# Side-chain substitutions in a minibinder against peptidyl-tRNA hydrolase

The target is peptidyl-tRNA hydrolase from Methanolobus.

Target sequence: MKDMWEYKQVIVIPEDVEMSPGKLGVQVAHASITPILKNLNRFDEIKEWFDDGKQQKKVVLKIKNRSKLLNFRDKATDEGYICEVIRDAGRTEVEPGTITALGFFPMKSEDIDKLTKKLSLFS

Starting binder sequence: GVEELFEEIEELGEQIIEKNKDKDPEKMREAFEILFRMMRFVVENADEEDAEEFLREAIEILEEVLENS

The two are predicted to dock like this:
Amino acid sequence: MKDMWEYKQVIVIPEDVEMSPGKLGVQVAHASITPILKNLNRFDEIKEWFDDGKQQKKVVLKIKNRSKLLNFRDKATDEGYICEVIRDAGRTEVEPGTITALGFFPMKSEDIDKLTKKLSLFS
Amino acid sequence: GVEELFEEIEELGEQIIEKNKDKDPEKMREAFEILFRMMRFVVENADEEDAEEFLREAIEILEEVLENS
């Protein structure tokens, strides 16, 4: 059952970047912590997400490619959403500076669902 | 190693909190403690090379946050 008051963090992954499961896990972790690291002054919202009994709920969605991810980021920032594009440091699997994820600051489901409703779960 | 990188992160966090002491620093410290626990979880579930890369990138972000404080 969907709880519109429930806090969640959305992370968006471009499908045109191939990553091993381990590398993908680390990039998702970067997408999770980076918007929070850059917005520690929003501590009440961070705490609500952390303490709501949902174990810091995260939802990982997919988008066709990096170009569409950047367009989605632009739409999100134009609408006032806090999010961060994650770029890989350039290890063996991808080139340096490769866009690997988009991470949103945690927020109430009703607020983020308006933006992300057309995206599919990552699988 | 990993523990040395965590020590750097803690030091940066304290500097960020100090630069923002006009804004409820106890709540800011609590938020940073949340982040620190999340980083620990990531490190515990990644191989050493990925863990160190993750923490070094986190340090770069925190250094930028401190500089822009």

All structures here are computer models, and every effect on binding is predicted from them rather than measured.

## 1. M28S + I34Y + L35F

In the starting binder, our first parent, M28 rests against target L40 and N41, I34 against I46 and F50, and L35 against I33, I36, L37 and L40. It is M28S + I34Y + L35F that is being evaluated, and the result is predicted to bind more loosely than the parent.

The complex cannot be modelled with confidence, so the new contacts are unknown. Two added rings may crowd the hydrophobic surface, while serine offers it little.

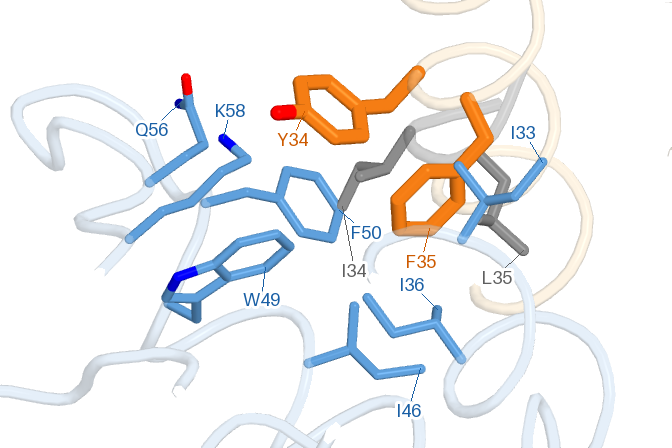
Binder L35F and I34Y near target I33, I36, I46 and F50, with old side chains gray, new ones orange and target residues blue. Here and below, any dashes link polar atoms that lie close in one sampled model; a bond that most other predictions lack is treated as absent in the text.

## 2. L35Y + M39W

Binder L35 and M39 share the target's I33 and L37, with L35 also reaching I36 and L40. The predicted call on L35Y + M39W: worse.

Again no reliable binding arrangement emerges. Both failed models put a ring at position 35, which suggests limited room there, although tryptophan could also be responsible.

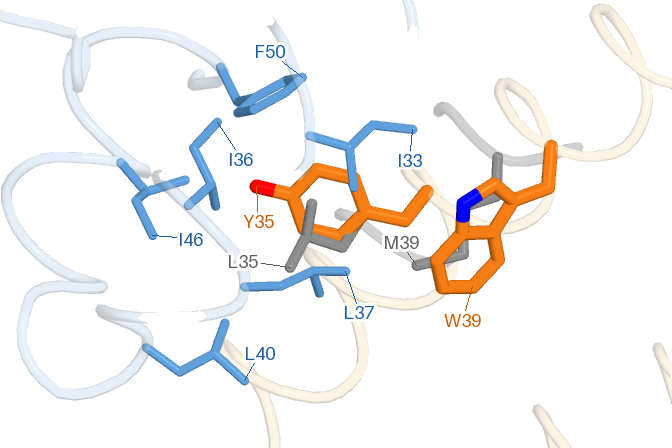
Binder L35Y and M39W near target I33, I36, L37 and L40.

## 3. E30D + M39S + A46F

Binder E30 forms a salt bridge with target K47, M39 lies against I33 and L37, and A46 has no stable contact. Predicted verdict on the E30D + M39S + A46F variant: an equivalent binder.

D30 keeps the salt bridge. S39 falls out of contact, while F46 reaches target G22, G25 and V26, so gains and losses may cancel. The parent stays.

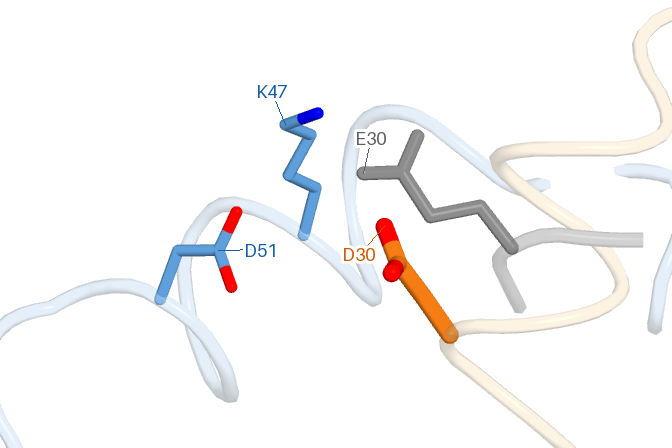
Binder E30D near target K47 and D51.

## 4. K27M + E30Y

Binder K27 lies against target F43 and pairs with D44, while E30 pairs with K47. The design under evaluation is K27M + E30Y, and it is expected to bind less tightly than the parent.

M27 touches target F43 and K47, and Y30 lies against K47 and F50 with a hydrogen bond to D51. These neutral side chains cannot form salt bridges, and their new contacts apparently do not make up for that.

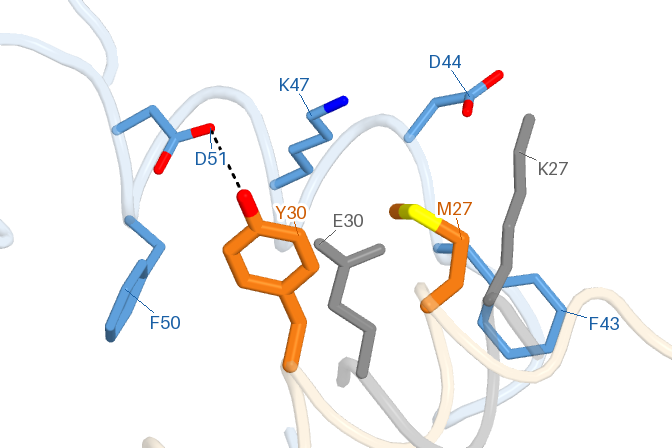
Binder E30Y and K27M near target F43, D44, K47, F50 and D51.

## 5. M28W + A58R

Binder M28 meets target L40 and N41, whereas A58 only grazes I33 and L37. For M28W + A58R, the computed call is worse.

The model gives no dependable placement of the binder. Tryptophan may be too bulky where flexible methionine fits, or arginine may bring a charge too close to hydrophobic residues.

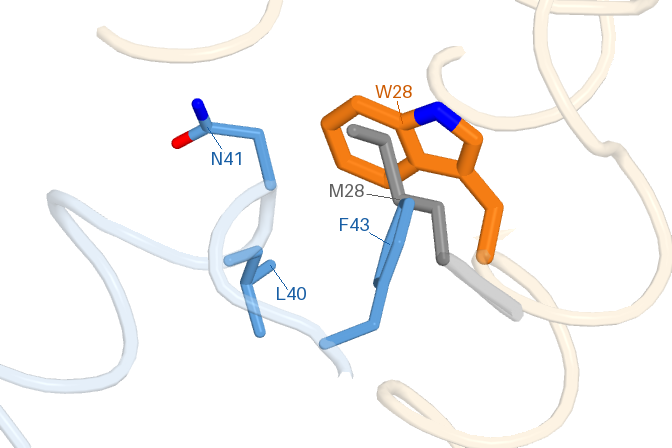
Binder M28W near target L40, N41 and F43.

## 6. E30M + I34T

Binder E30 pairs with target K47, and I34 sits against I46 and F50. The E30M + I34T variant receives the predicted verdict of an impaired binder.

M30 touches target F43 instead of K47, and T34 retains only F50. Losing the charge pair while placing a polar group beside an aromatic ring probably accounts for the decline.

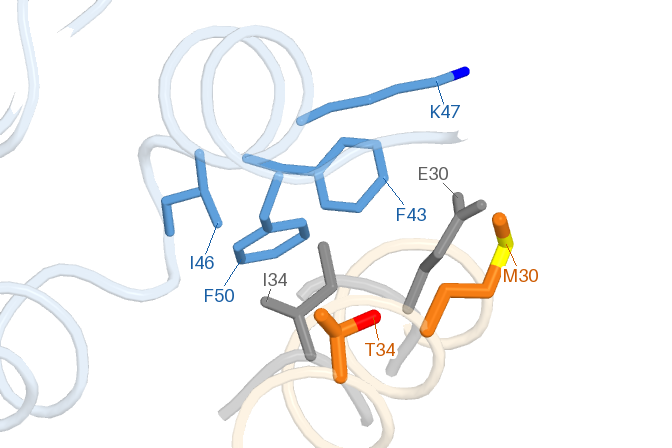
Binder I34T and E30M near target F43, I46, K47 and F50.

## 7. M38F + E64F

Binder M38 nestles against target I33 and W49, and E64 forms a salt bridge with K38. Here M38F + E64F is evaluated, and the modelled binding is weaker than the parent's.

F38 contacts target A29, S32, I33 and K58 but leaves W49, and F64 touches K38 without pairing with its charge. Binder M28 and A31 also lose contacts, suggesting that the rigid ring at 38 shifts the helix.

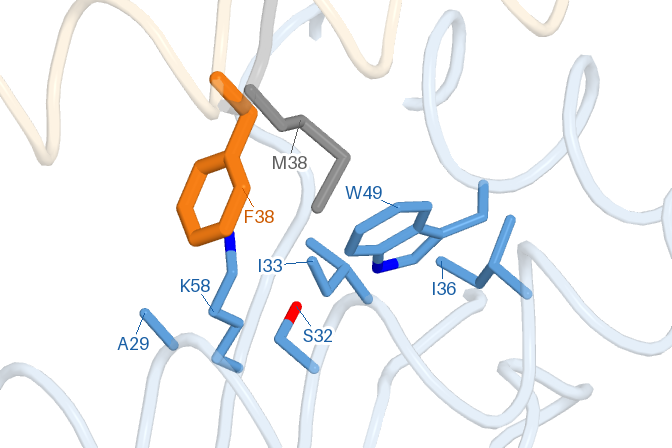
Binder M38F near target A29, S32, I33, W49 and K58.

## 8. K27E + D50L

Binder K27 contacts target F43 and D44, and D50 touches V26. The predicted call on K27E + D50L: no difference.

E27 stays against target F43 and finds a salt bridge with K47, though it now sits near the like-charged D44. L50 spreads over G22, K23 and V26. These effects may balance, and neither substitution is kept.

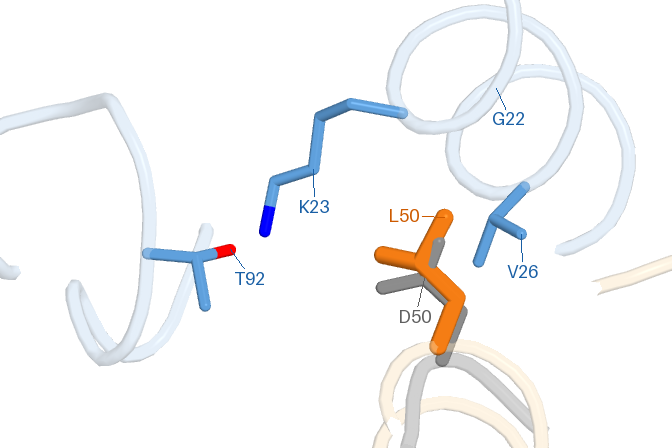
Binder D50L near target G22, K23, V26 and T92.

## 9. D24Q + A58E

Binder D24, in a loop, touches target F43, and A58 is just within reach of I33 and L37. Predicted verdict on D24Q + A58E: an improved binder.

Q24 keeps the F43 contact. E58 lies against target H30 and L37 and hydrogen-bonds to H30, plausibly filling space that alanine leaves empty. A neutral residue at 24 may help too, so the credit cannot be divided. This design becomes the parent.

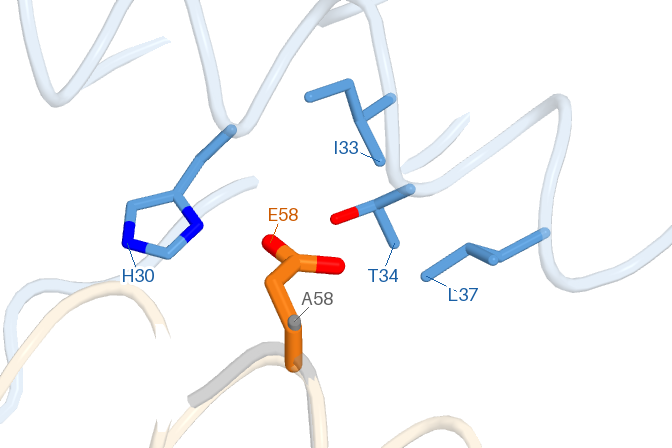
Binder A58E near target H30, I33, T34 and L37.

## 10. E58R + L62M

Binder E58 engages target H30 and L37, and L62 also rests on L37. It is E58R + L62M that is being evaluated, and the result is predicted to be a looser binder than the parent.

M62 keeps its contact. R58 hydrogen-bonds to target H30 and T34 but no longer packs against H30 or L37. Together with design 5, this suggests that arginine fits poorly here even when it finds polar partners.

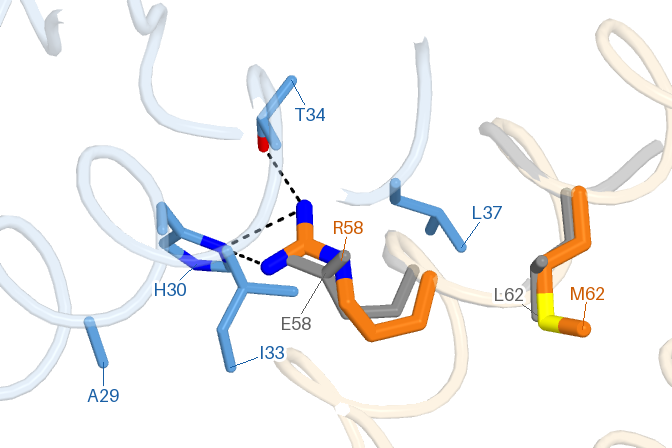
Binder E58R and L62M near target H30, I33, T34 and L37.

## 11. I34L + L35A + E57D

Binder I34 contacts target I46 and F50, and L35 covers I33, I36, L37 and L40. E57 hydrogen-bonds to target H30 but lies near the like-charged D88. The computed call on I34L + L35A + E57D: far better.

L34 keeps target F50, A35 only brushes I36 and L37, and binder M38 gains F50. The shorter D57 retains its bond to H30 without approaching D88. Less repulsion and a closer fit of the helix could both contribute, though no substitution is tested alone. All three pass into the new parent.

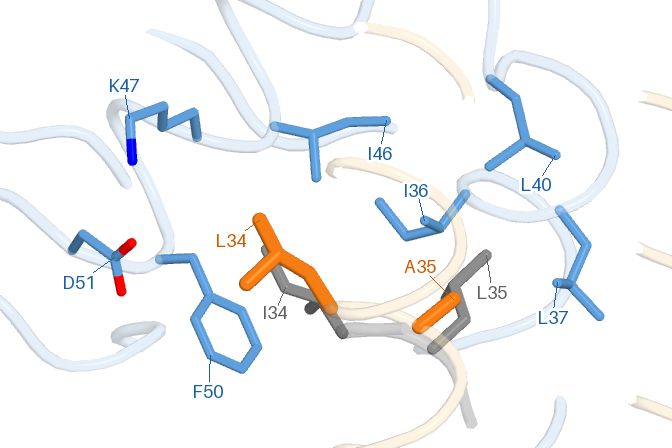
Binder L35A and I34L near target I36, L37, L40, I46 and F50.

## 12. K27G + E53R

Binder K27 holds target F43 and D44, while in this parent's model E53 only skims A89. Predicted verdict on the K27G + E53R variant: a severely impaired binder.

G27 loses the salt bridge and scarcely reaches F43, and R53 makes only faint contact with target R91. Glycine tends to destabilize helices, and arginine brings positive charge toward another arginine, so either could be costly.

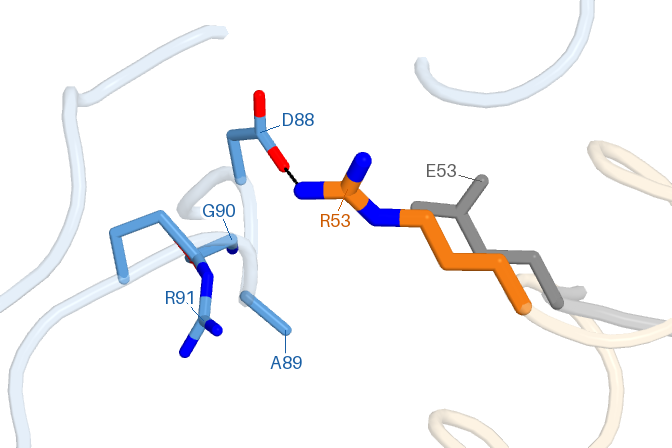
Binder E53R near target D88, A89, G90 and R91.

## 13. E30Q + R37K + V65L

Binder E30 pairs with target K47, R37 grazes F50, and V65 rests on K38. The design under evaluation is E30Q + R37K + V65L, and its predicted affinity is below the parent's.

Q30 touches target F43 instead of K47, K37 has no lasting contact, and L65 only brushes L37 and K38. Glutamine resembles glutamate in size, which points to the missing charge as one likely cause.

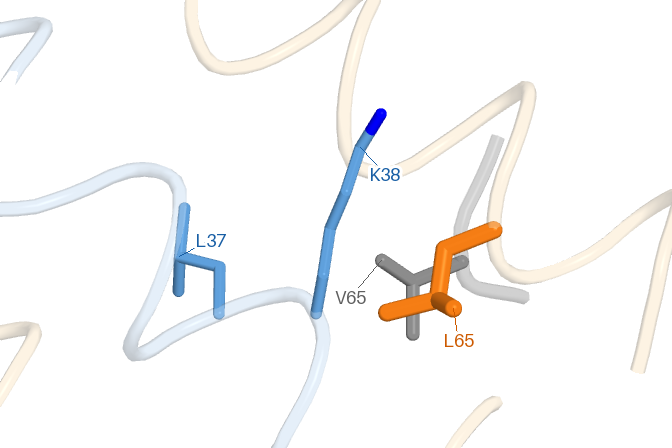
Binder V65L near target L37 and K38.

## 14. E60P + I61V

Binder E60 has no regular target partner, and I61 lies against target T34, L37 and K38. The predicted call on E60P + I61V: better.

V61 touches the same residues and P60 stays out of contact, so the contacts do not explain the gain. Proline usually disrupts a helix, making this a poor basis for a general rule. The design becomes the parent.

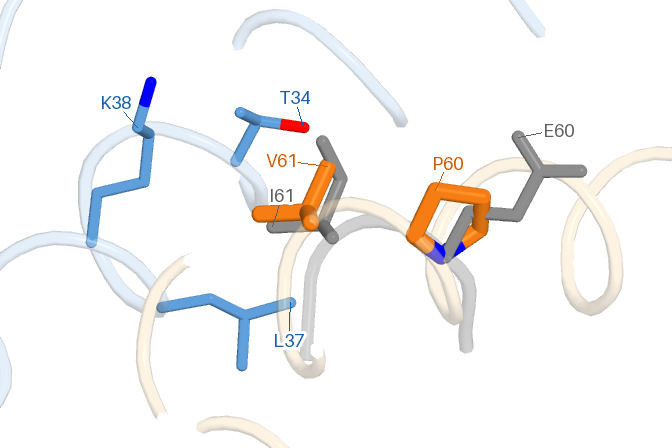
Binder I61V and E60P near target T34, L37 and K38.

## 15. K27G + E30K

Binder K27 and E30 form salt bridges with target D44 and K47, respectively. For the K27G + E30K variant, the computed verdict is an impaired binder.

G27 hardly reaches target L40 and F43, and K30 touches F43 with no charge partner. Binder A31, F32 and A35 gain hydrophobic contacts, but these seem not to replace the lost charge pairing.

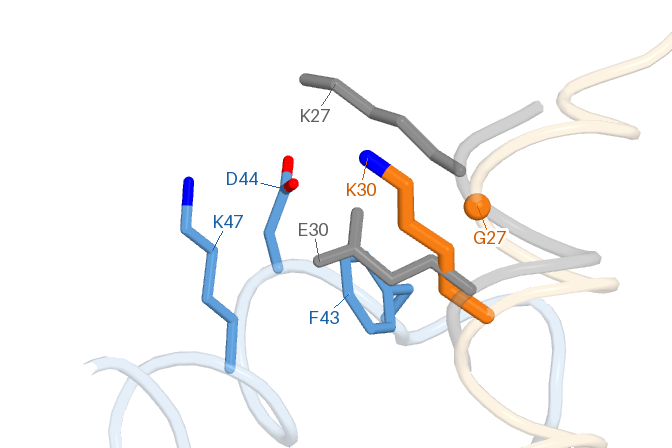
Binder K27G and E30K near target F43, D44 and K47.

## 16. M28E + A35S + L62F

Binder M28 meets target L40 and N41, A35 lightly touches I36 and L37, and L62 rests on L37. Here M28E + A35S + L62F is evaluated, and it is expected to bind much more loosely than the parent.

E28 keeps only target L40, S35 sits at the edge of I36, L37 and L40, and F62 stays on L37. A charge and a hydroxyl now face leucines and isoleucine, probably a poor exchange for the water they displace. The bulk of F62 may add to the cost.

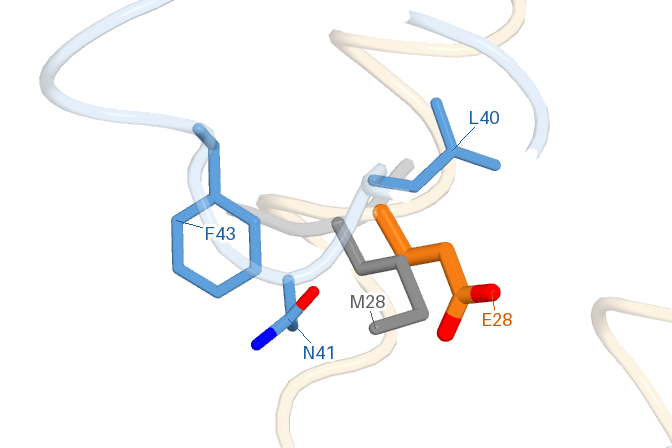
Binder M28E near target L40, N41 and F43.

## 17. E53L + L62I + E64S

In the current parent, binder E53 pairs with target K23, touches R91 and lies near the like-charged D88. L62 contacts target L37, and E64 pairs with K38. The predicted call on E53L + L62I + E64S: no difference.

L53 and I62 keep the contacts with R91 and L37, while S64 loses touch with the target. The lost salt bridges may be dispensable, or offset by relief from D88 and new contacts elsewhere. The parent stays.

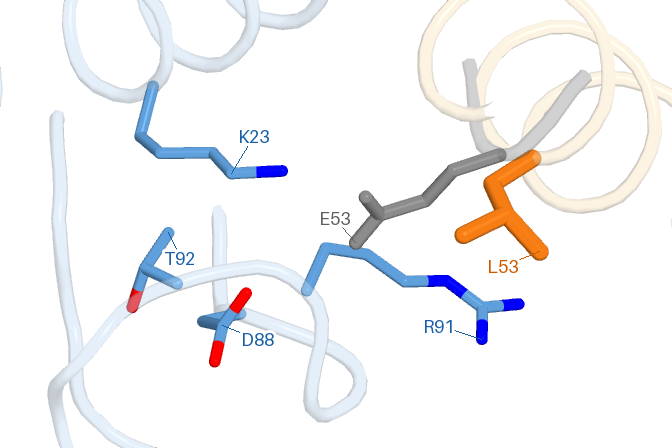
Binder E53L near target K23, D88, R91 and T92.

## What the predictions favor for this target

The best binder is design 14, which carries D24Q + I34L + L35A + E57D + A58E + E60P + I61V. It has a confidently modelled interface and is predicted to bind far better than the starting binder.

Final binder sequence: GVEELFEEIEELGEQIIEKNKDKQPEKMREAFELAFRMMRFVVENADEEDAEEFLRDEIPVLEEVLENS

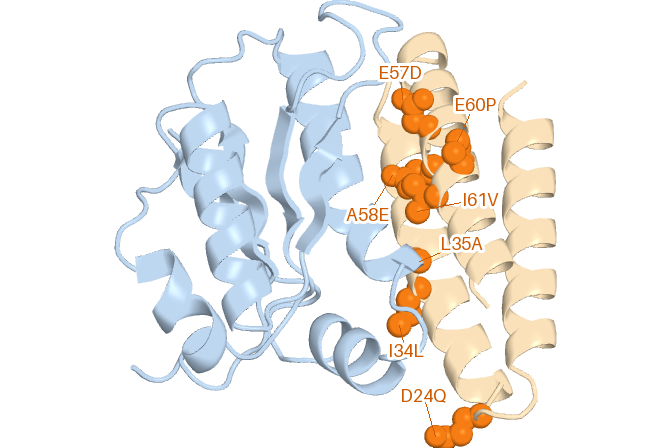
The final complex, with the target pale blue, the binder pale orange and side chains that differ from the start shown as orange spheres.

The predictions favor moderately sized hydrophobic side chains along the binder's second helix: M28 against target L40, L34 against F50, and M38 against I33, W49 and F50. Position 35 appears to suit something small and nonpolar. On the third helix, binder F54 covers target V26, A29, H30 and I33, while V61 and L62 meet L37.

Around this core, the models favor an acid at binder position 30 for target K47, and a long, charged side chain at 27 that can also lie against F43. In the final model, binder D57 pairs with target R91, and E58 hydrogen-bonds to H30 and T34. Binder positions 39, 50 and 64 seem more tolerant.

The predictions disfavor aromatic rings at binder positions 34, 35 and 38, replacing M28, glycine at 27, arginine at 53 or 58, and losing the acid at 30. Every substitution is tested in combination, so these preferences are inferences, best supported where several designs agree.